Engineer: The target is a TetR family transcriptional regulator from Streptomyces, and the binder is a nanobody against a largely helical site on it.

Target sequence: MGTTATQQSLWDRSRQAVVASIFDTAMRLFAEQGYEATTIAQIAKEAGISQRSLFRYFGTKEDIVCGEQEEHGELLRAAVEAQPAAATPWQALRAGFEALMDAHGSPEQLLEITSLIFGTPSLRARYFQKRLRWQELVLPAVTARMAAGEGPVSEVRAAAVVATVFACVDAATEAWVRSGGRTDLASLYDEALAAVRG

Starting nanobody: QVQLQESGGGLVQPGGSLRLSCAASGSISSISVMGWYRQDPGKGRELVALILRSGLTYYAGSVKGRFTISRDNAKNTVYLEMSSLKPEDTAVYYCNALYLLFGGGSLNFWGQGTQVTVSS

Predicted starting complex, target first:
């Protein structure tokens, strides 16, 4: 009884350390020899674990890069919920994505991993699949904000607002990557949104 | 590896104030997000407040205007100033440090928790 919380905490720290090691090893190998040339076997060997052990943490090579995005979605949702009541759903979602960008720290590191994802078809496909979960996570917060400002809101209207913002962010991100990070991402987002909203 | 140590909890009357602190030790230069969560017995942890390295802050609606989160990056410490405390604020308060791994993963670190009791 008294050691259960300590044992659970130790397991959590050990799991997190292994995940971080696998991720760092994979990213180094991707930079050295390219994503496609790097195998699960190489990553496991360099991380000092068996392939079987690696699969306990990640189902695929793509999941090393694109997996476990729940905390990202939860931060987005929390940032949207925390915005002032006067902020429109559009403004709240924009601020949420700005919080995600800030949370990653270095723009250079974010550009590197984002370039890998958008430059690799299988990673890009997996990334967009995970973004659908983020939309599910934020939808209730956006719906509540719309209802407070506009009165009762149809399900399709709330979903359309969320989907539109995500599409604009993704378009802006891809343009930002193609520019080598030289163009301001926030300006690219604003341009994309204006093209949709008129 | 990051370790989090909370302090400042206790028993207080309704309308009172408390200051929680959470000191982070270990390799902490990469901590982007710190925050406080709270948990009633038998329920999940709920967000109370977040603060980013940049100083941007986010609060749950139930505590907005009464609680203030701040961060001393030099001491790697996050604070929660709680005022106008209500019985419903009674909970175990947990400090959290979150590292978002690039590409989608994350590292989550939690303190051991500190009890706040607001008794009528």

Analyst: All structures and binding effects here are computed, not measured. Numbering is sequential along each chain, with no antibody scheme. Each step mutates the running best, initially this nanobody.

Engineer: Tell me if leucine 100 to tyrosine, in CDR3, compromises binding.

Analyst: Yes, predicted binding is compromised. Leucine rests against the target's His72, Ala103 and His104. The tyrosine variant cannot be placed reliably, so crowding by its larger ring is only an inference.

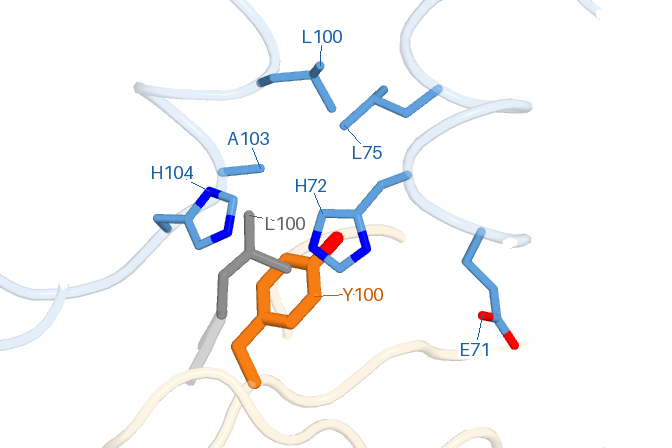
Leucine 100 to tyrosine near target His72, Ala103 and His104, with the old side chain gray, the new orange and target residues blue. Dashes in these pictures mark polar contacts in a single prediction; a bond that most other predictions lack is treated as absent in the text.

Engineer: Is valine 33 to isoleucine, with glycine 103 to serine, deleterious?

Analyst: Yes, severely so in the prediction. Valine, in CDR1, meets target Ala103, while glycine, in CDR3, grazes target Val65, Cys66, Gln69 and Ile117. Both mutations add bulk, but no dependable structure emerges, and neither can be blamed alone.

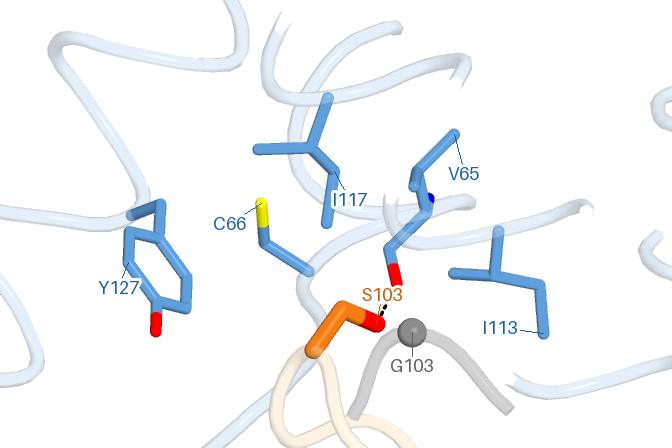
Glycine 103 to serine, with target Val65, Cys66 and Ile117.

Engineer: Should tyrosine 58 to isoleucine, in CDR2, bind worse than the running best?

Analyst: No, it is predicted to bind better and is carried forward. Tyrosine contacts target Ala82; isoleucine also reaches Ala78 and Ala79, suggesting that a branched aliphatic group suits this alanine patch. Binder Gly105 also gains a backbone hydrogen bond with target Glu68.

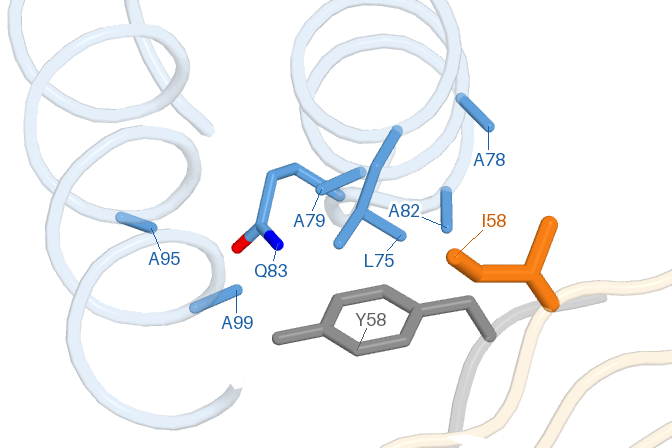
Tyrosine 58 to isoleucine, with target Ala78, Ala79 and Ala82.

Engineer: Tell me if isoleucine 58 to lysine weakens binding.

Analyst: Yes, modelled binding weakens. Lysine forms a salt bridge with target Glu81, but approaches positively charged Arg77 and leaves Ala79 and Ala82. Repulsion and lost packing probably outweigh the bridge.

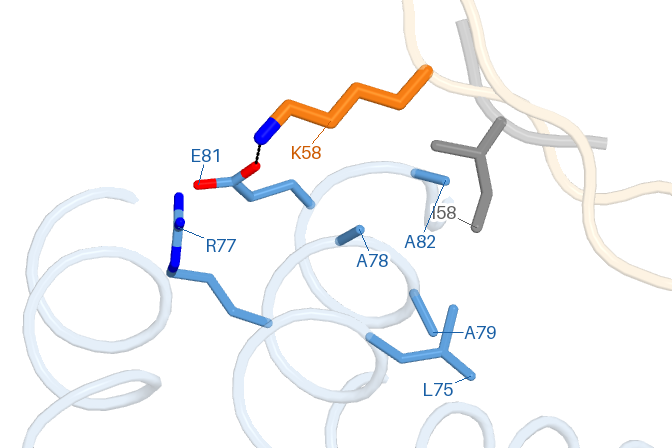
Isoleucine 58 to lysine, with target Arg77, Ala78 and Glu81.

Engineer: Is leucine 100 to asparagine deleterious?

Analyst: Yes, it is predicted to be. Asparagine hydrogen-bonds to the backbone of target His104 but gives up Glu71 and His72. The nanobody shifts, and its Phe102 loses target His104 and Leu110. Leucine's nonpolar bulk may help seat the loop.

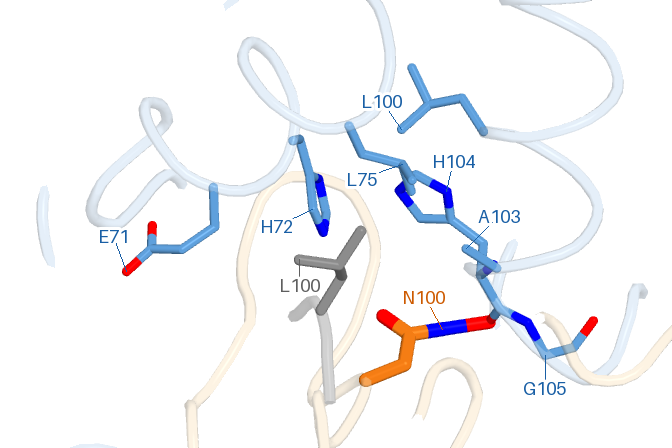
Leucine 100 to asparagine, with target Glu71, His72 and His104.

Engineer: Should valine 33 to leucine bind worse?

Analyst: Yes, it is expected to. Valine only brushes target Leu75 and Ala103 in the running best. Leucine presses against Leu75, but binder Leu98 loses target Glu71, so the longer side chain may disturb nearby packing.

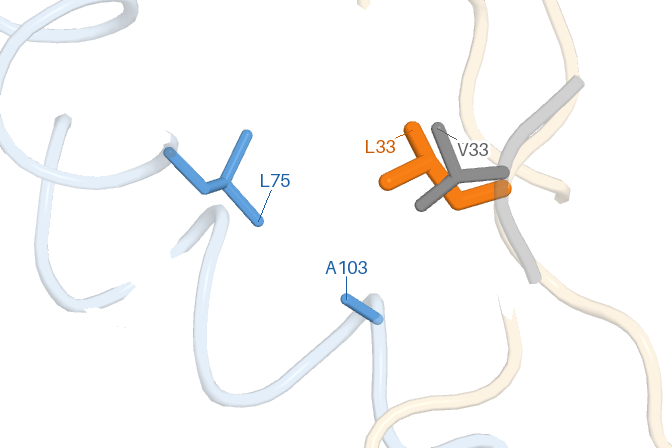
Valine 33 to leucine, with target Leu75 and Ala103.

Engineer: Tell me if serine 106 to glutamine, in CDR3, compromises binding.

Analyst: Yes, predicted binding suffers greatly. Serine sits against target Glu71 and hydrogen-bonds to it. Glutamine may be too long for that spacing, though its complex is too uncertain to tell.

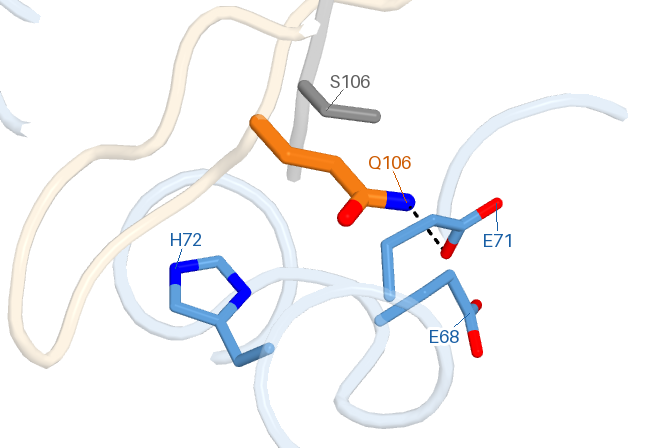
Serine 106 to glutamine, with target Glu68, Glu71 and His72.

Engineer: Is tyrosine 99 to arginine, also in CDR3, deleterious?

Analyst: No, it is computed to be advantageous and joins the running best. Tyrosine has no consistent partner, whereas arginine's long, positive side chain forms a salt bridge with target Asp24, the likely source of the gain.

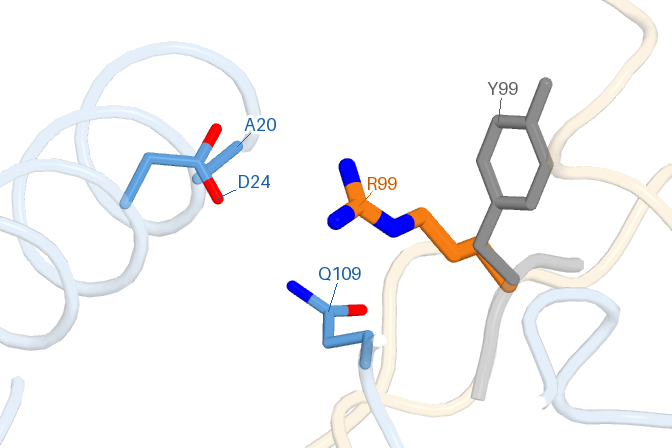
Tyrosine 99 to arginine, with target Ala20 and Asp24.

Engineer: Should phenylalanine 102 to histidine bind worse?

Analyst: No, predicted binding is about the same, so phenylalanine stays. Both rings lie against target His104, Leu110 and Ile113. Histidine adds a hydrogen bond to target Gln109, perhaps offsetting the cost of a more polar ring.

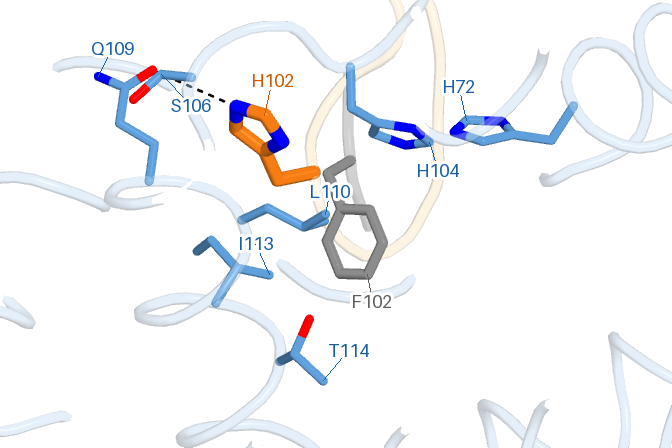
Phenylalanine 102 to histidine, with target His104, Gln109, Leu110 and Ile113.

Engineer: Tell me if arginine 53 to serine, with leucine 101 to phenylalanine, compromises binding.

Analyst: It doesn't; this step strengthens predicted binding, and both are kept. In CDR2, positions 53 and 54 lose backbone hydrogen bonds to target Asp102. In CDR3, position 101 keeps its backbone bond to target His72 and gains target Phe23, while binder Phe102 reaches target Tyr127. Aromatic packing plausibly helps, but neither mutation is tested alone.

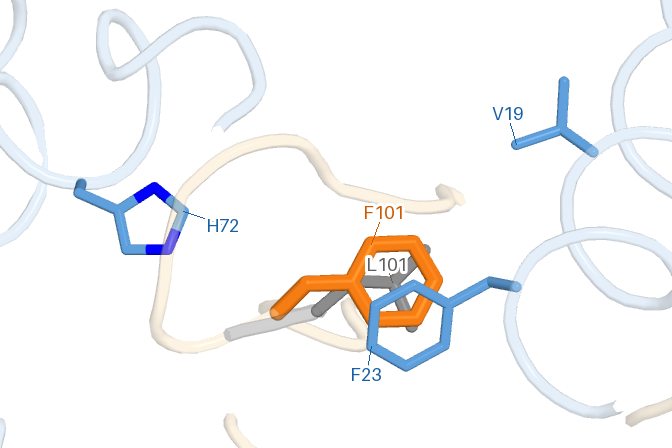
Leucine 101 to phenylalanine, with target Val19, Phe23 and His72.

Engineer: Is asparagine 108 to serine deleterious?

Analyst: No, it is modelled as neutral, and asparagine remains. This CDR3 position loses its hydrogen bond to target Glu71 but keeps the one to Gln16, which comes from its backbone and may explain the tolerance.

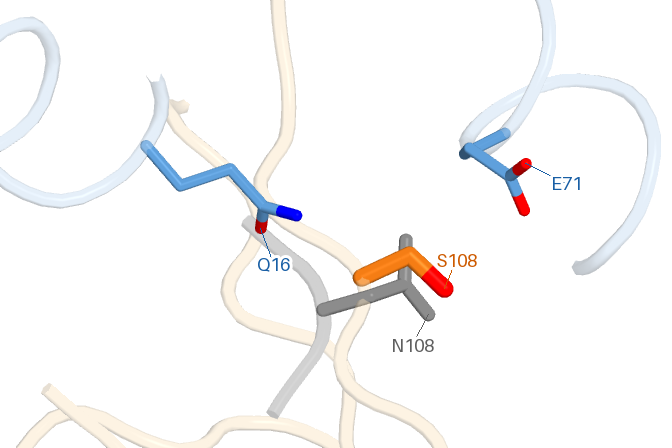
Asparagine 108 to serine, with target Gln16 and Glu71.

Engineer: Should glycine 104 to histidine, with leucine 107 to asparagine, bind worse?

Analyst: Yes, far worse by prediction. Glycine skims the target loop around Gly67, whereas histidine meets target Phe23. Position 107 keeps target Gln16 but loses nonpolar Val19 and Ala20. The nanobody moves and its Arg99 salt bridge breaks. Added bulk, lost packing or both could be responsible.

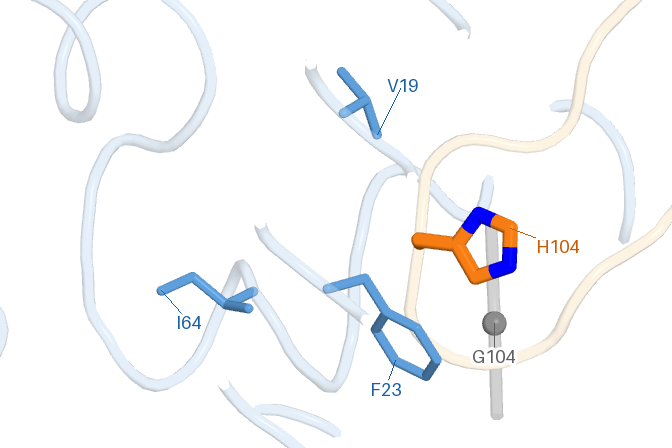
Glycine 104 to histidine, with the old binder overlaid on the new pose near target Val19, Phe23 and Ile64.

Engineer: Tell me if leucine 100 to histidine compromises binding.

Analyst: Yes, computed binding falls sharply. Leucine's packing against target Glu71, His72 and His104 gives way to glancing contact with Ala103 and His104. The nanobody shifts, and its Phe102 loses target Thr114, Ile117 and Tyr127, again suggesting that leucine positions the loop.

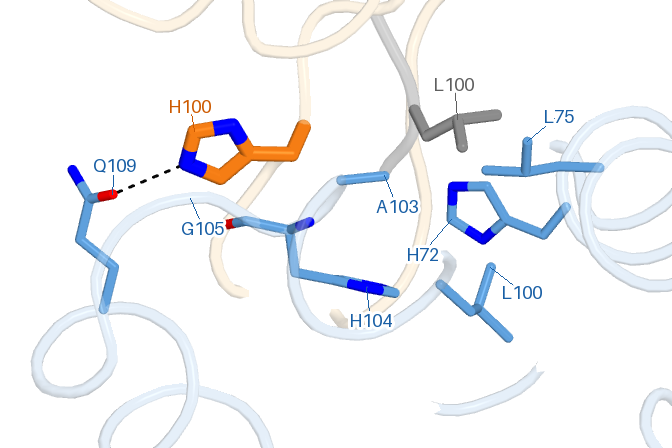
Leucine 100 to histidine, with target His72, Ala103 and His104.

Engineer: Is glycine 104 to proline deleterious?

Analyst: Yes, in the prediction. Proline gains target Val19, Phe23 and Phe58, but binder Phe101 loses Phe23, binder Leu107 loses Val19, and the Arg99 bridge breaks. A side chain here seems to displace useful contacts.

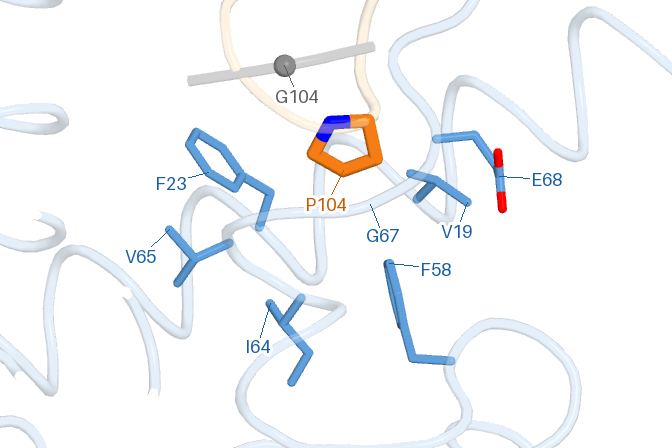
Glycine 104 to proline, with the old binder overlaid on the new pose near target Val19, Phe23 and Phe58.

Engineer: Should serine 32 to asparagine, in CDR1, bind worse?

Analyst: No, it is expected to bind better and becomes the running best. Both residues touch target Ala103 and hydrogen-bond to its backbone, so the contacts don't explain the gain.

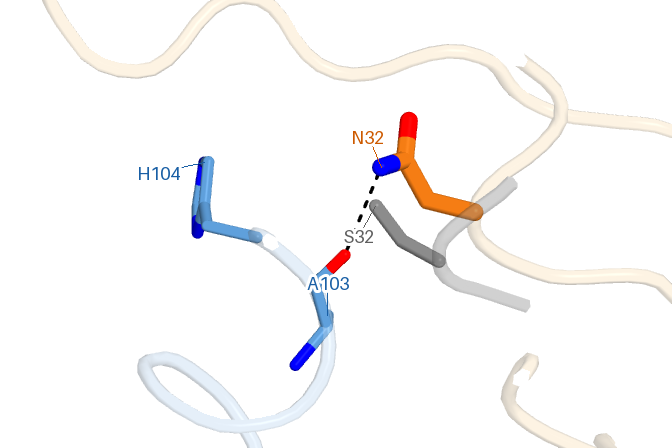
Serine 32 to asparagine, with target Ala103 and His104.

Engineer: Tell me if leucine 100 to phenylalanine, with phenylalanine 102 to arginine, compromises binding.

Analyst: Yes, predicted binding is much weaker. Position 100 keeps its partners and adds target Leu75 and Ala103. Arginine forms a salt bridge with target Glu112 but abandons His104, Leu110, Ile113, Thr114 and Ile117. Vacating that largely hydrophobic patch may be costly, though this step cannot separate the mutations.

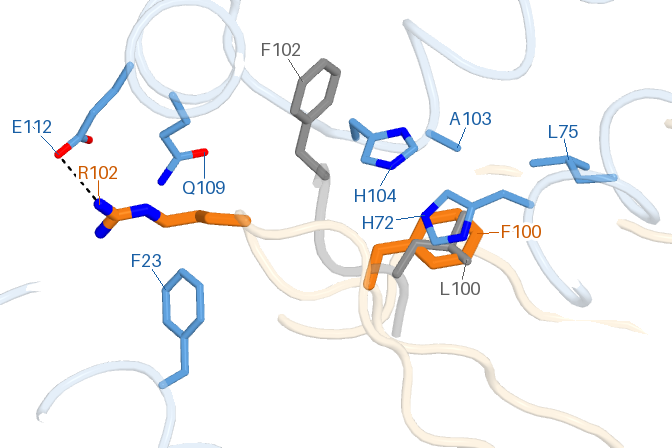
Leucine 100 to phenylalanine and phenylalanine 102 to arginine, with the old binder overlaid on the new pose near target His72, His104 and Glu112.

Engineer: Is glycine 103 to aspartate deleterious?

Analyst: Yes, strongly so in the model. Glycine's backbone hydrogen-bonds to target Gly67 and Gln69. Aspartate instead meets target Ile117 and Tyr127, with a backbone bond to Lys130, and binder Gly105 loses its bond to target Glu68. Pairing with this target loop probably needs glycine's small size or flexibility.

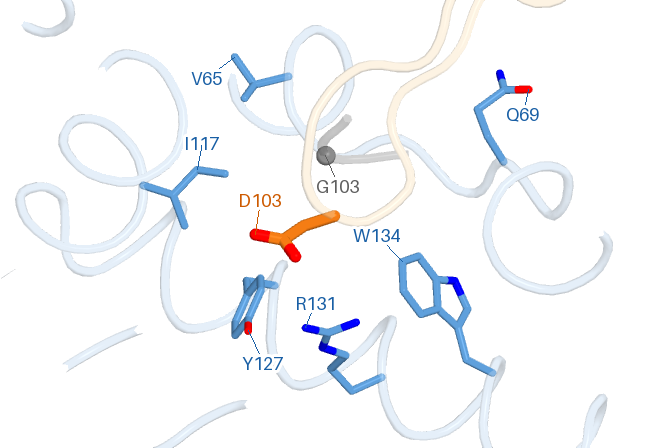
Glycine 103 to aspartate, with target Gln69, Ile117 and Tyr127.

Engineer: Which design is best overall?

Analyst: The one combining serine 32 to asparagine, arginine 53 to serine, tyrosine 58 to isoleucine, tyrosine 99 to arginine and leucine 101 to phenylalanine. It is predicted to bind far better than the start, with a confidently modelled interface.

Final sequence: QVQLQESGGGLVQPGGSLRLSCAASGSISSINVMGWYRQDPGKGRELVALILSSGLTIYAGSVKGRFTISRDNAKNTVYLEMSSLKPEDTAVYYCNALRLFFGGGSLNFWGQGTQVTVSS

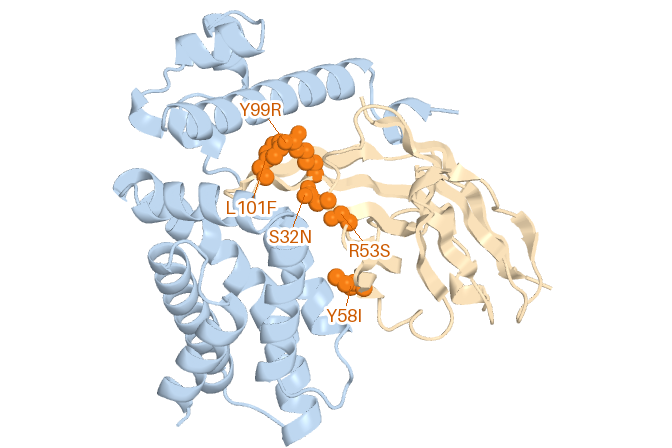
The whole final complex, target pale blue and binder pale orange, with side chains that differ from the start as orange spheres.

Engineer: What does this target want from a binder?

Analyst: The predictions favor an interface carried by CDR3, with nonpolar side chains of the right shape: Leu100 against target Glu71, His72 and His104, a ring at 102 against target Leu110 and Ile113, and probably Phe101 and Leu107 along the target helix bearing Val19 and Phe23. Arg99 supplies a positive charge for target Asp24, and small Ser106 fits beside target Glu71. Outside CDR3, they favor Ile58 on the alanine patch and Asn32 beside target Ala103.

They disfavor polar or aromatic replacements for binder Leu100, side chains at Gly103 or Gly104, larger residues at 33 or 106, and salt bridges gained at the expense of nonpolar packing.